Nanobody changes against a Micromonospora YCII-related domain-containing protein

Target sequence: MRFILLKWLDGSGLPDISGWSVADIQRHSSYMDDVNRTIEATGELVSAHELAHPQQAIVVRADGSAPEVDALPAPGRHALAAYWLIDCTDHQRATEIATIISAAPGASALPLNHPIEVRPIMSWSTPMVDALPDWF

Starting nanobody (VHH) sequence: QVQLVESGGGLVQVGGSLRLSCVVSGSVSSNFVMGWYRQAPGKRREMVADIFAGDITFYAGSVKGRFTISRDNAKKTSYLQMNNVKPEDTGVYYCRLRDLGSYWGQGTQVTVSS

Structure prediction before any mutation:
């Protein structure tokens, strides 16, 4: 079964790392690399990406209006920070994988325990693509 | 100072069983991650099994259903139970700790013979 795991930014649009040491940042990055390698080694990882800063996001509508720039973060509109596309046995397994992502170390190696959204993918799903700046 | 000591390696017949142990000396946090990796002659070191917080386990496809990783947090010890071993399981097995840093043991040889 396929699931998408979603890490949302809070209302500020960026993770608050102002209190993190260089060692904290390196530890967090190394942990996330190991998580991705571990899920890949089991054959459960389809793809995973961190997204660019929300200020690089453009919102496009097919109503003739100009593309909306600097639209994120905004009240009621959270920015996606990262996603994992996984192929695993069931919801319980997807929850286990989300749990280790949620527990990534933060300041002083304390687990962040930040929320990770787990959503099943419909049977006709397609690979995610970054279509910008493909305008016409 | 963190050190990892592996034990339990040796010779085992095809289809047999072996249990590897890894004891961590030194201080660890409450959320340390342990794993077992192996290196066959002429091959890269590969993941065998990882165990994360909450005893969430991951296995390489080649060992799933045959090997079991576990740990005892009070003893700071990780175990790899190897059942129904195959010639392909021959190699040096390394314990890995992820905590405040990433640490490796010295390795223990496992040799599967017919």
């Amino acid at each position: 079964m396929r699931f998408i795991l979603l890490k949302w930014l809070d209302g500020s649009g960026l993770p608050d790392i102002s209190g993190w040491s260089v060692a904290d940042i390196q530890r967090h990055s190394s942990y996330m690399d190991d998580v991705n390698r571990t899920i890949e080694a089991t054959g459960e990882l389809v793809s995973a990406h961190e997204l660019a800063h929300p200020q690089q996001a453009i919102v496009v509508r097919a109503d003739g209006s100009a593309p909306e720039v600097d639209a994120l973060p905004a009240p009621g509109r959270h920015a996606l920070a990262a996603y994992w596309l996984i192929d695993c046995t069931d919801h319980q397994r997807a929850t286990e994988i989300a749990t280790i992502i949620s527990a990534a170390p933060g300041a002083s190696a304390l687990p962040l325990n930040h929320p990770i959204e787990v959503r099943p993918i419909m049977s006709w799903s397609t690979p995610m693509v970054d279509a910008l700046p493909d305008w016409f | 100072q963190v050190q990892l000591v592996e034990s339990g390696g040796g010779l085992v017949q095809v289809g047999g069983s072996l249990r590897l142990s890894c004891v961590v000396s030194g201080s660890v946090s409450s959320n340390f991650v342990m794993g077992w990796y192996r290196q066959a002659p002429g091959k890269r070191r590969e993941m065998v099994a990882d165990i994360f917080a909450g005893d969430i386990t991951f296995y390489a496809g080649s060992v799933k259903g045959r090997f079991t990783i576990s740990r005892d947090n009070a003893k700071k010890t990780s175990y790899l139970q190897m059942n129904n071993v195959k010639p392909e399981d021959t190699g040096v097995y390394y314990c890995r700790l992820r905590d405040l840093g990433s640490y490796w043991g010295q390795g223990t040889q496992v040799t599967v013979s017919s």

The site is mostly helical. Target Tyr31, Val35, Thr38, Ile97 and Ile100 offer a largely nonpolar surface, accompanied by charged Arg27, Asp34, Arg93 and Glu96. Numbering is sequential along each chain and follows no antibody scheme. All structures and effects described here are model predictions, untested by experiment.

Initially, the nanobody's CDR2 does most of the packing, through Phe52, Ile56 and Phe58, while CDR3 Arg96 and Arg98 form salt bridges with target Asp34. Each mutant is built on and compared with the baseline, the best design up to that point.

The D50L/F52L/F58L/R96H mutant is predicted to underperform the baseline by a wide margin. No reliable complex emerges. In the baseline, binder Phe52 covers target Tyr31, Val35, Thr38 and Ile100, and binder Phe58 covers target Thr38, Thr42, Arg93, Ile97 and Ile100. Leucines probably fill these surfaces less well. The changes also remove the groups through which binder Asp50 hydrogen-bonds to target Thr38 and binder Arg96 pairs with target Asp34.

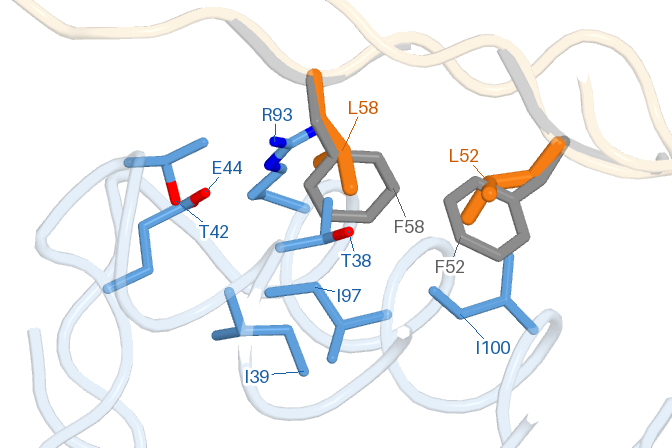
F58L and F52L on the earlier pose, with old side chains gray, new ones orange, and target residues including Thr38, Ile97 and Ile100 blue. Throughout, dashed lines are the polar contacts of just the one model drawn; only those that persist from model to model count as bonds in the text.

For F52P/R96F, predicted affinity falls sharply. The model cannot place this nanobody with confidence. Proline at binder position 52 lacks the ring's reach and constrains the backbone, while phenylalanine at 96 offers target Asp34 no positive charge. Either could be responsible.

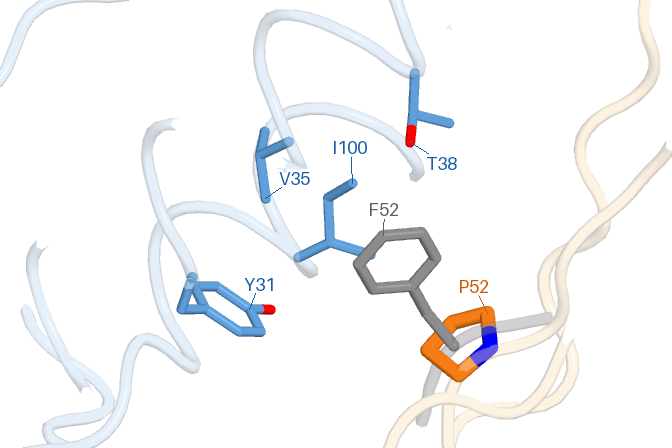
F52P on the earlier pose, beside target Tyr31, Val35, Thr38 and Ile100.

F52W/A53M/T57P/L100E probably improves binding, according to the model, and becomes the baseline. Binder Trp52 keeps the phenylalanine's partners and adds target Asp34. Met53 reaches target Tyr31, Ile100 and Ala103, where alanine had no steady contact. Binder Pro57 preserves the backbone hydrogen bond to target Arg93. In CDR3, Glu100 only grazes target Arg27 and Ala109, giving up leucine's backbone bond to Arg27, and in CDR2, Ile56 loses target Ile100. Fuller coverage of the nonpolar surface plausibly explains the gain, though no change is isolated.

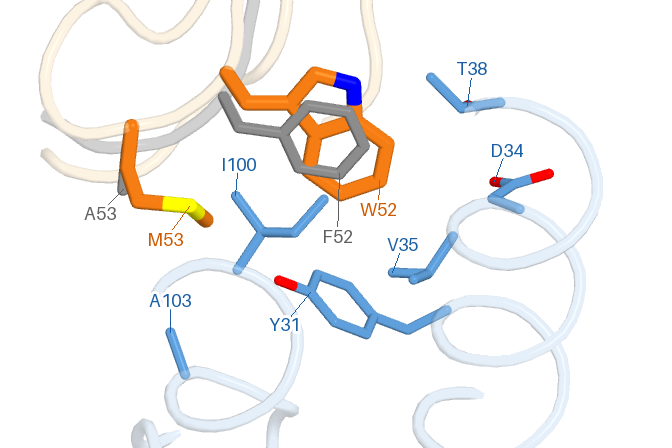
F52W and A53M beside target Tyr31, Asp34, Val35, Thr38, Ile100 and Ala103.

The I56V/P57A/F58Y/E100D mutant is predicted to fall far short of the baseline. Although the changes look mild, no dependable pose results. Valine shortens the binder side chain lying against target Glu96 and Thr99, alanine loosens the backbone at 57, and aspartate shortens the acid at 100. Tyrosine at 58 may bring a hydroxyl into a snug site near target Ile97.

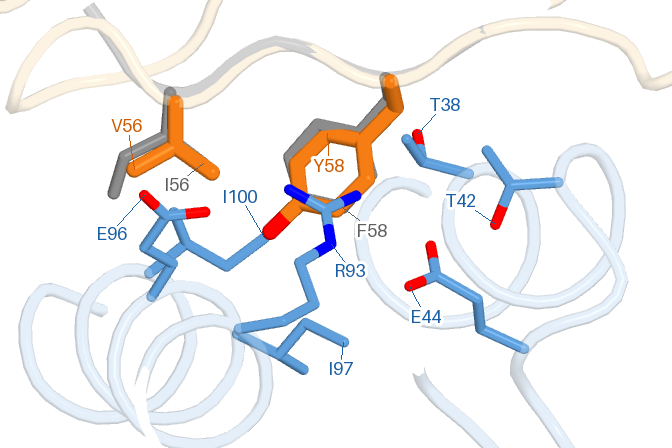
F58Y and I56V on the earlier pose, near target Thr38, Thr42, Glu96 and Ile97.

For G101Y/S102D, predicted affinity rises, and both changes carry forward. Neither CDR3 position touches the target steadily before or after, and binder Asp50 loses its hydrogen bond to target Thr38. The contacts do not explain the gain, though an effect on loop shape is possible.

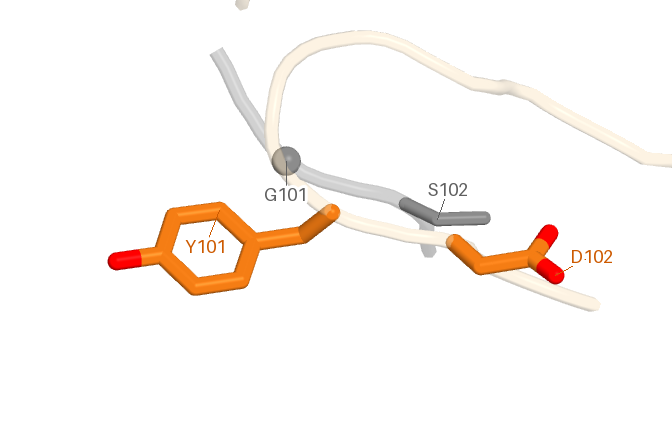
G101Y and S102D, with no target residue close enough to be drawn.

W52L/P57S is expected to impair binding severely. Its placement is uncertain. Leucine at binder position 52 is much smaller than the indole spanning the target from Tyr31 to Ile100. Serine could still make the backbone bond to target Arg93, but lacks proline's rigidity.

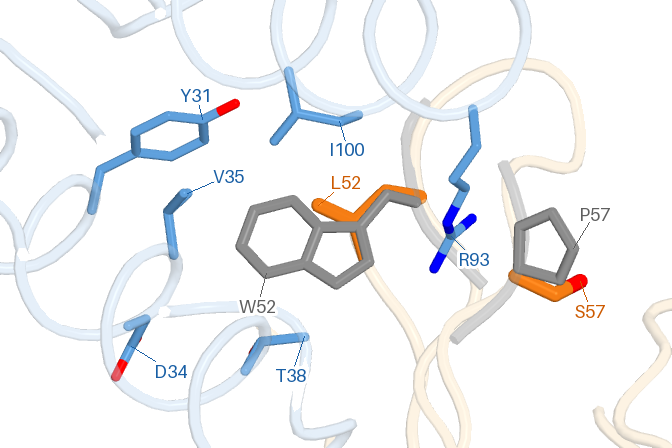
W52L and P57S with target Tyr31, Val35, Thr38, Arg93 and Ile100.

The D50L/P57S/F58L/R98G mutant is predicted to perform far below the baseline. It yields no trustworthy complex. Binder Asp50 by now only brushes target Thr38, so the likelier costs are losing the Phe58 ring and the Arg98 side chain, which both packs against and pairs with target Asp34.

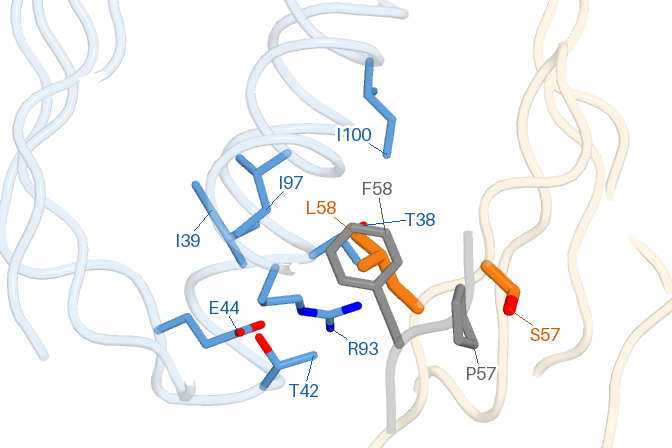
F58L and P57S near target Thr38, Thr42, Arg93, Ile97 and Ile100.

For D50P/M53W/I56L/F58L, computed affinity drops steeply. The model settles on no clear pose. All four changes fall in CDR2: proline may distort the backbone, tryptophan may crowd the space methionine occupies by target Tyr31 and Ala103, and the leucines reshape two packing contacts. Their shares cannot be separated.

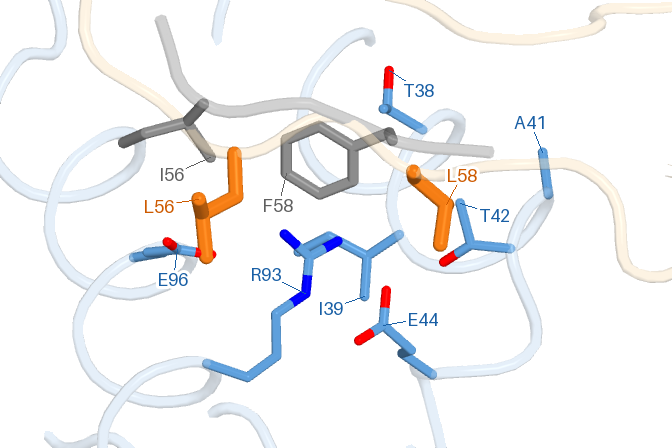
F58L and I56L on the earlier pose, near target Thr38, Thr42, Arg93 and Glu96.

N31M/D50Q/I56F/Y59D is predicted to weaken binding. Binder Gln50 restores a hydrogen bond to target Thr38, Phe56 keeps isoleucine's packing on target Glu96 and Thr99, and Asp59 skims target Ala41 and Thr42. In CDR1, Met31 loses asparagine's faint contact with target Pro111, while Phe32 gains target Tyr31, Pro105 and Pro111. However, binder Met53 comes away from target Tyr31 and Ile100, a loss that may outweigh the new contacts.

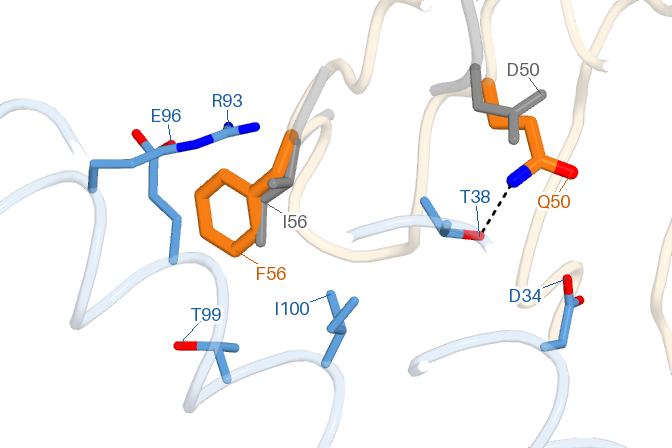
I56F and D50Q with target Asp34, Thr38, Glu96 and Thr99.

The D50E/I56L/F58Y/R98Y mutant is predicted to trail the baseline badly. No convincing arrangement is found. Tyrosine at binder position 98 cannot form a salt bridge with target Asp34, and glutamate at 50 may bring unfavorable charge nearer that acid. The packing residues at 56 and 58 are altered too.

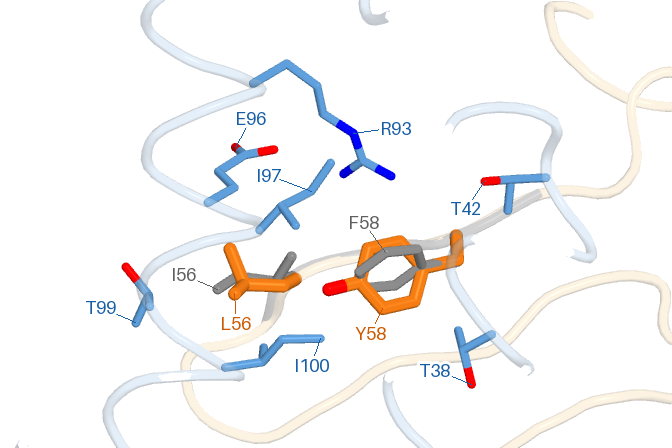
F58Y and I56L on the earlier pose, near target Thr42, Arg93, Glu96, Ile97 and Ile100.

For M53P/E100Y, predicted affinity falls. In the current baseline, binder Glu100 forms a salt bridge with target Arg27, whereas tyrosine merely packs against it. Binder Pro53 keeps none of methionine's contacts with target Tyr31, Ile100 and Ala103. Both the lost charge pair and the uncovered surface probably contribute.

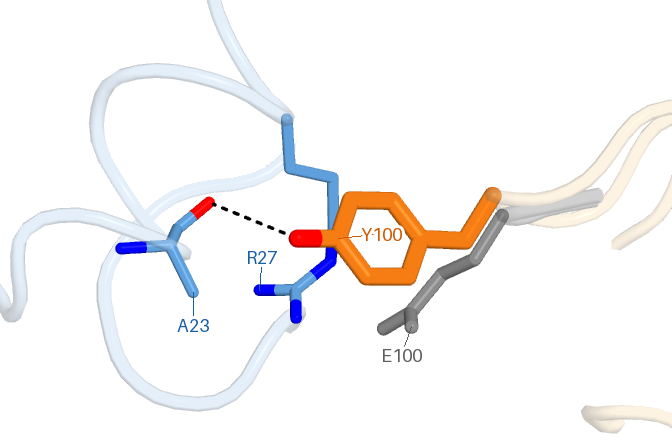
E100Y beside target Ala23 and Arg27.

W52L/M53S probably impairs binding greatly, by the model's estimate. Binder Leu52 keeps target Tyr31, Asp34 and Ile100 but loses Val35 and Thr38, and Ser53 scarcely reaches target Tyr31. The nanobody shifts, gaining contacts from its Val33, Met47 and Asp50 to target Asp34, Thr42 and Thr38, respectively. It loses the Ile56 packing and the Pro57 backbone bond to target Arg93. This suggests that bulk at 52 and 53 helps seat the whole of CDR2.

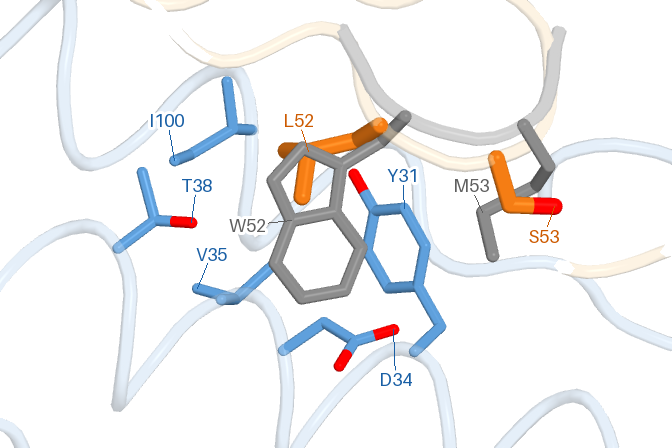
W52L and M53S with target Tyr31, Val35, Thr38 and Ile100, the old binder laid onto the new pose.

The W52F/E100Y mutant is predicted to underperform the baseline heavily. Its binding mode is unresolved, even though the starting design docks with Phe52. Shrinking that ring while removing the salt bridge to target Arg27 may weaken two supports at once.

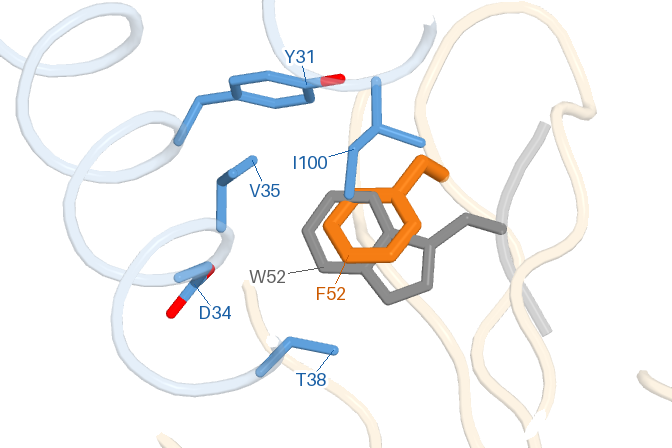
W52F beside target Tyr31, Asp34, Val35, Thr38 and Ile100.

For M34I/Y59V, computed affinity rises, making this the baseline. Binder position 34 has no steady target contact either way, and Val59, like tyrosine, only grazes target Thr42. The gains lie in the framework: Met47 regains packing on target Thr38, and Gly61 forms a backbone-to-backbone hydrogen bond with target Ala41. The smaller valine may let this edge approach more closely, though Ile34 could also contribute.

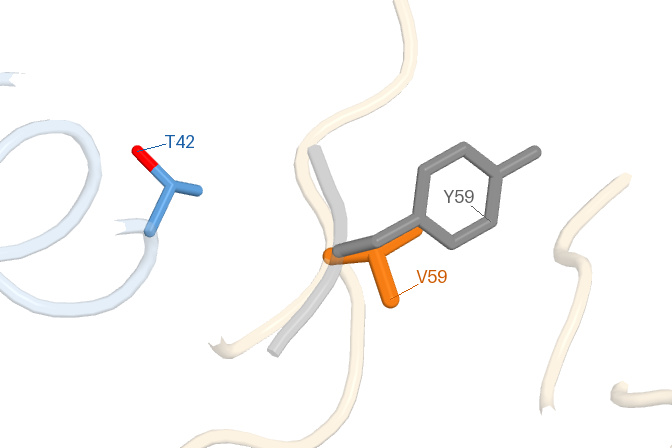
Y59V beside target Thr42.

I56Y/R98Y is expected to harm binding substantially. No reliable pose is obtained. An earlier mutant keeps its packing on target Glu96 and Thr99 with phenylalanine at binder position 56, so a ring there can fit. Losing the Arg98 salt bridge to target Asp34 is the likelier cause, although the hydroxyl at 56 may matter.

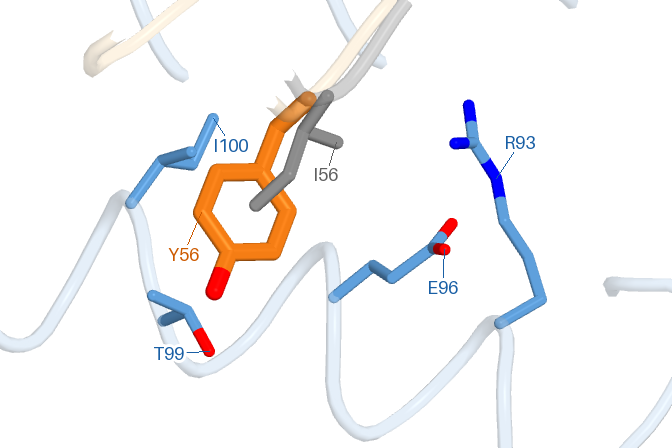
I56Y on the earlier pose, near target Arg93, Glu96, Thr99 and Ile100.

The W52L/I56W/F58L/R96N mutant is predicted to rank far below the baseline. The model finds no credible complex. Both central aromatic side chains shrink, and asparagine cannot replace the charge that binder Arg96 presents to target Asp34. Added bulk at 56 apparently does not compensate.

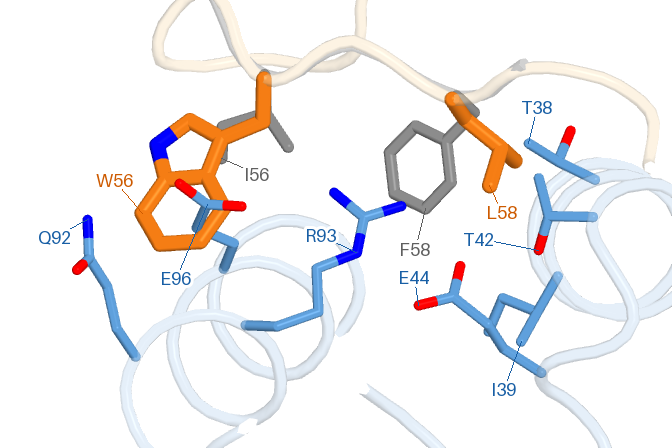
F58L and I56W on the earlier pose, near target Thr38, Thr42, Arg93 and Glu96.

The best design overall carries M34I/F52W/A53M/T57P/Y59V/L100E/G101Y/S102D. It has a confidently modelled interface and is predicted to bind far better than the start.

Final sequence: QVQLVESGGGLVQVGGSLRLSCVVSGSVSSNFVIGWYRQAPGKRREMVADIWMGDIPFVAGSVKGRFTISRDNAKKTSYLQMNNVKPEDTGVYYCRLRDEYDYWGQGTQVTVSS

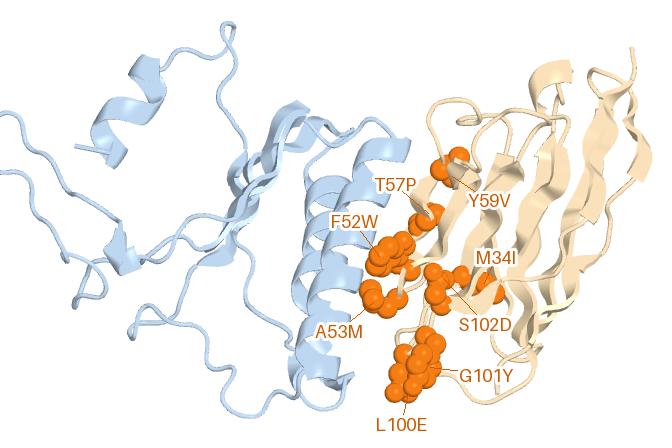
The final complex, with the target pale blue, the binder pale orange and side chains that differ from the start as orange spheres.

The predictions favor a bulky, nonpolar CDR2 flanked by complementary charges. Binder Trp52 and Met53 cover the target surface around Tyr31 and Ile100, Phe58 lies against target Thr38, Thr42 and Ile97, and Ile56 packs on target Glu96 and Thr99. Backbone hydrogen bonds join binder Pro57 to target Arg93 and binder Gly61 to target Ala41, the latter possibly helped by a compact residue at 59. In CDR3, the favored arrangement is arginines at 96 and 98 for target Asp34 and glutamate at 100 for target Arg27.

The predictions argue against shrinking binder positions 52 or 53, replacing Phe58 with leucine or tyrosine, and removing any of those three charges. Every mutant tests several changes together, so these preferences for individual positions remain inferences.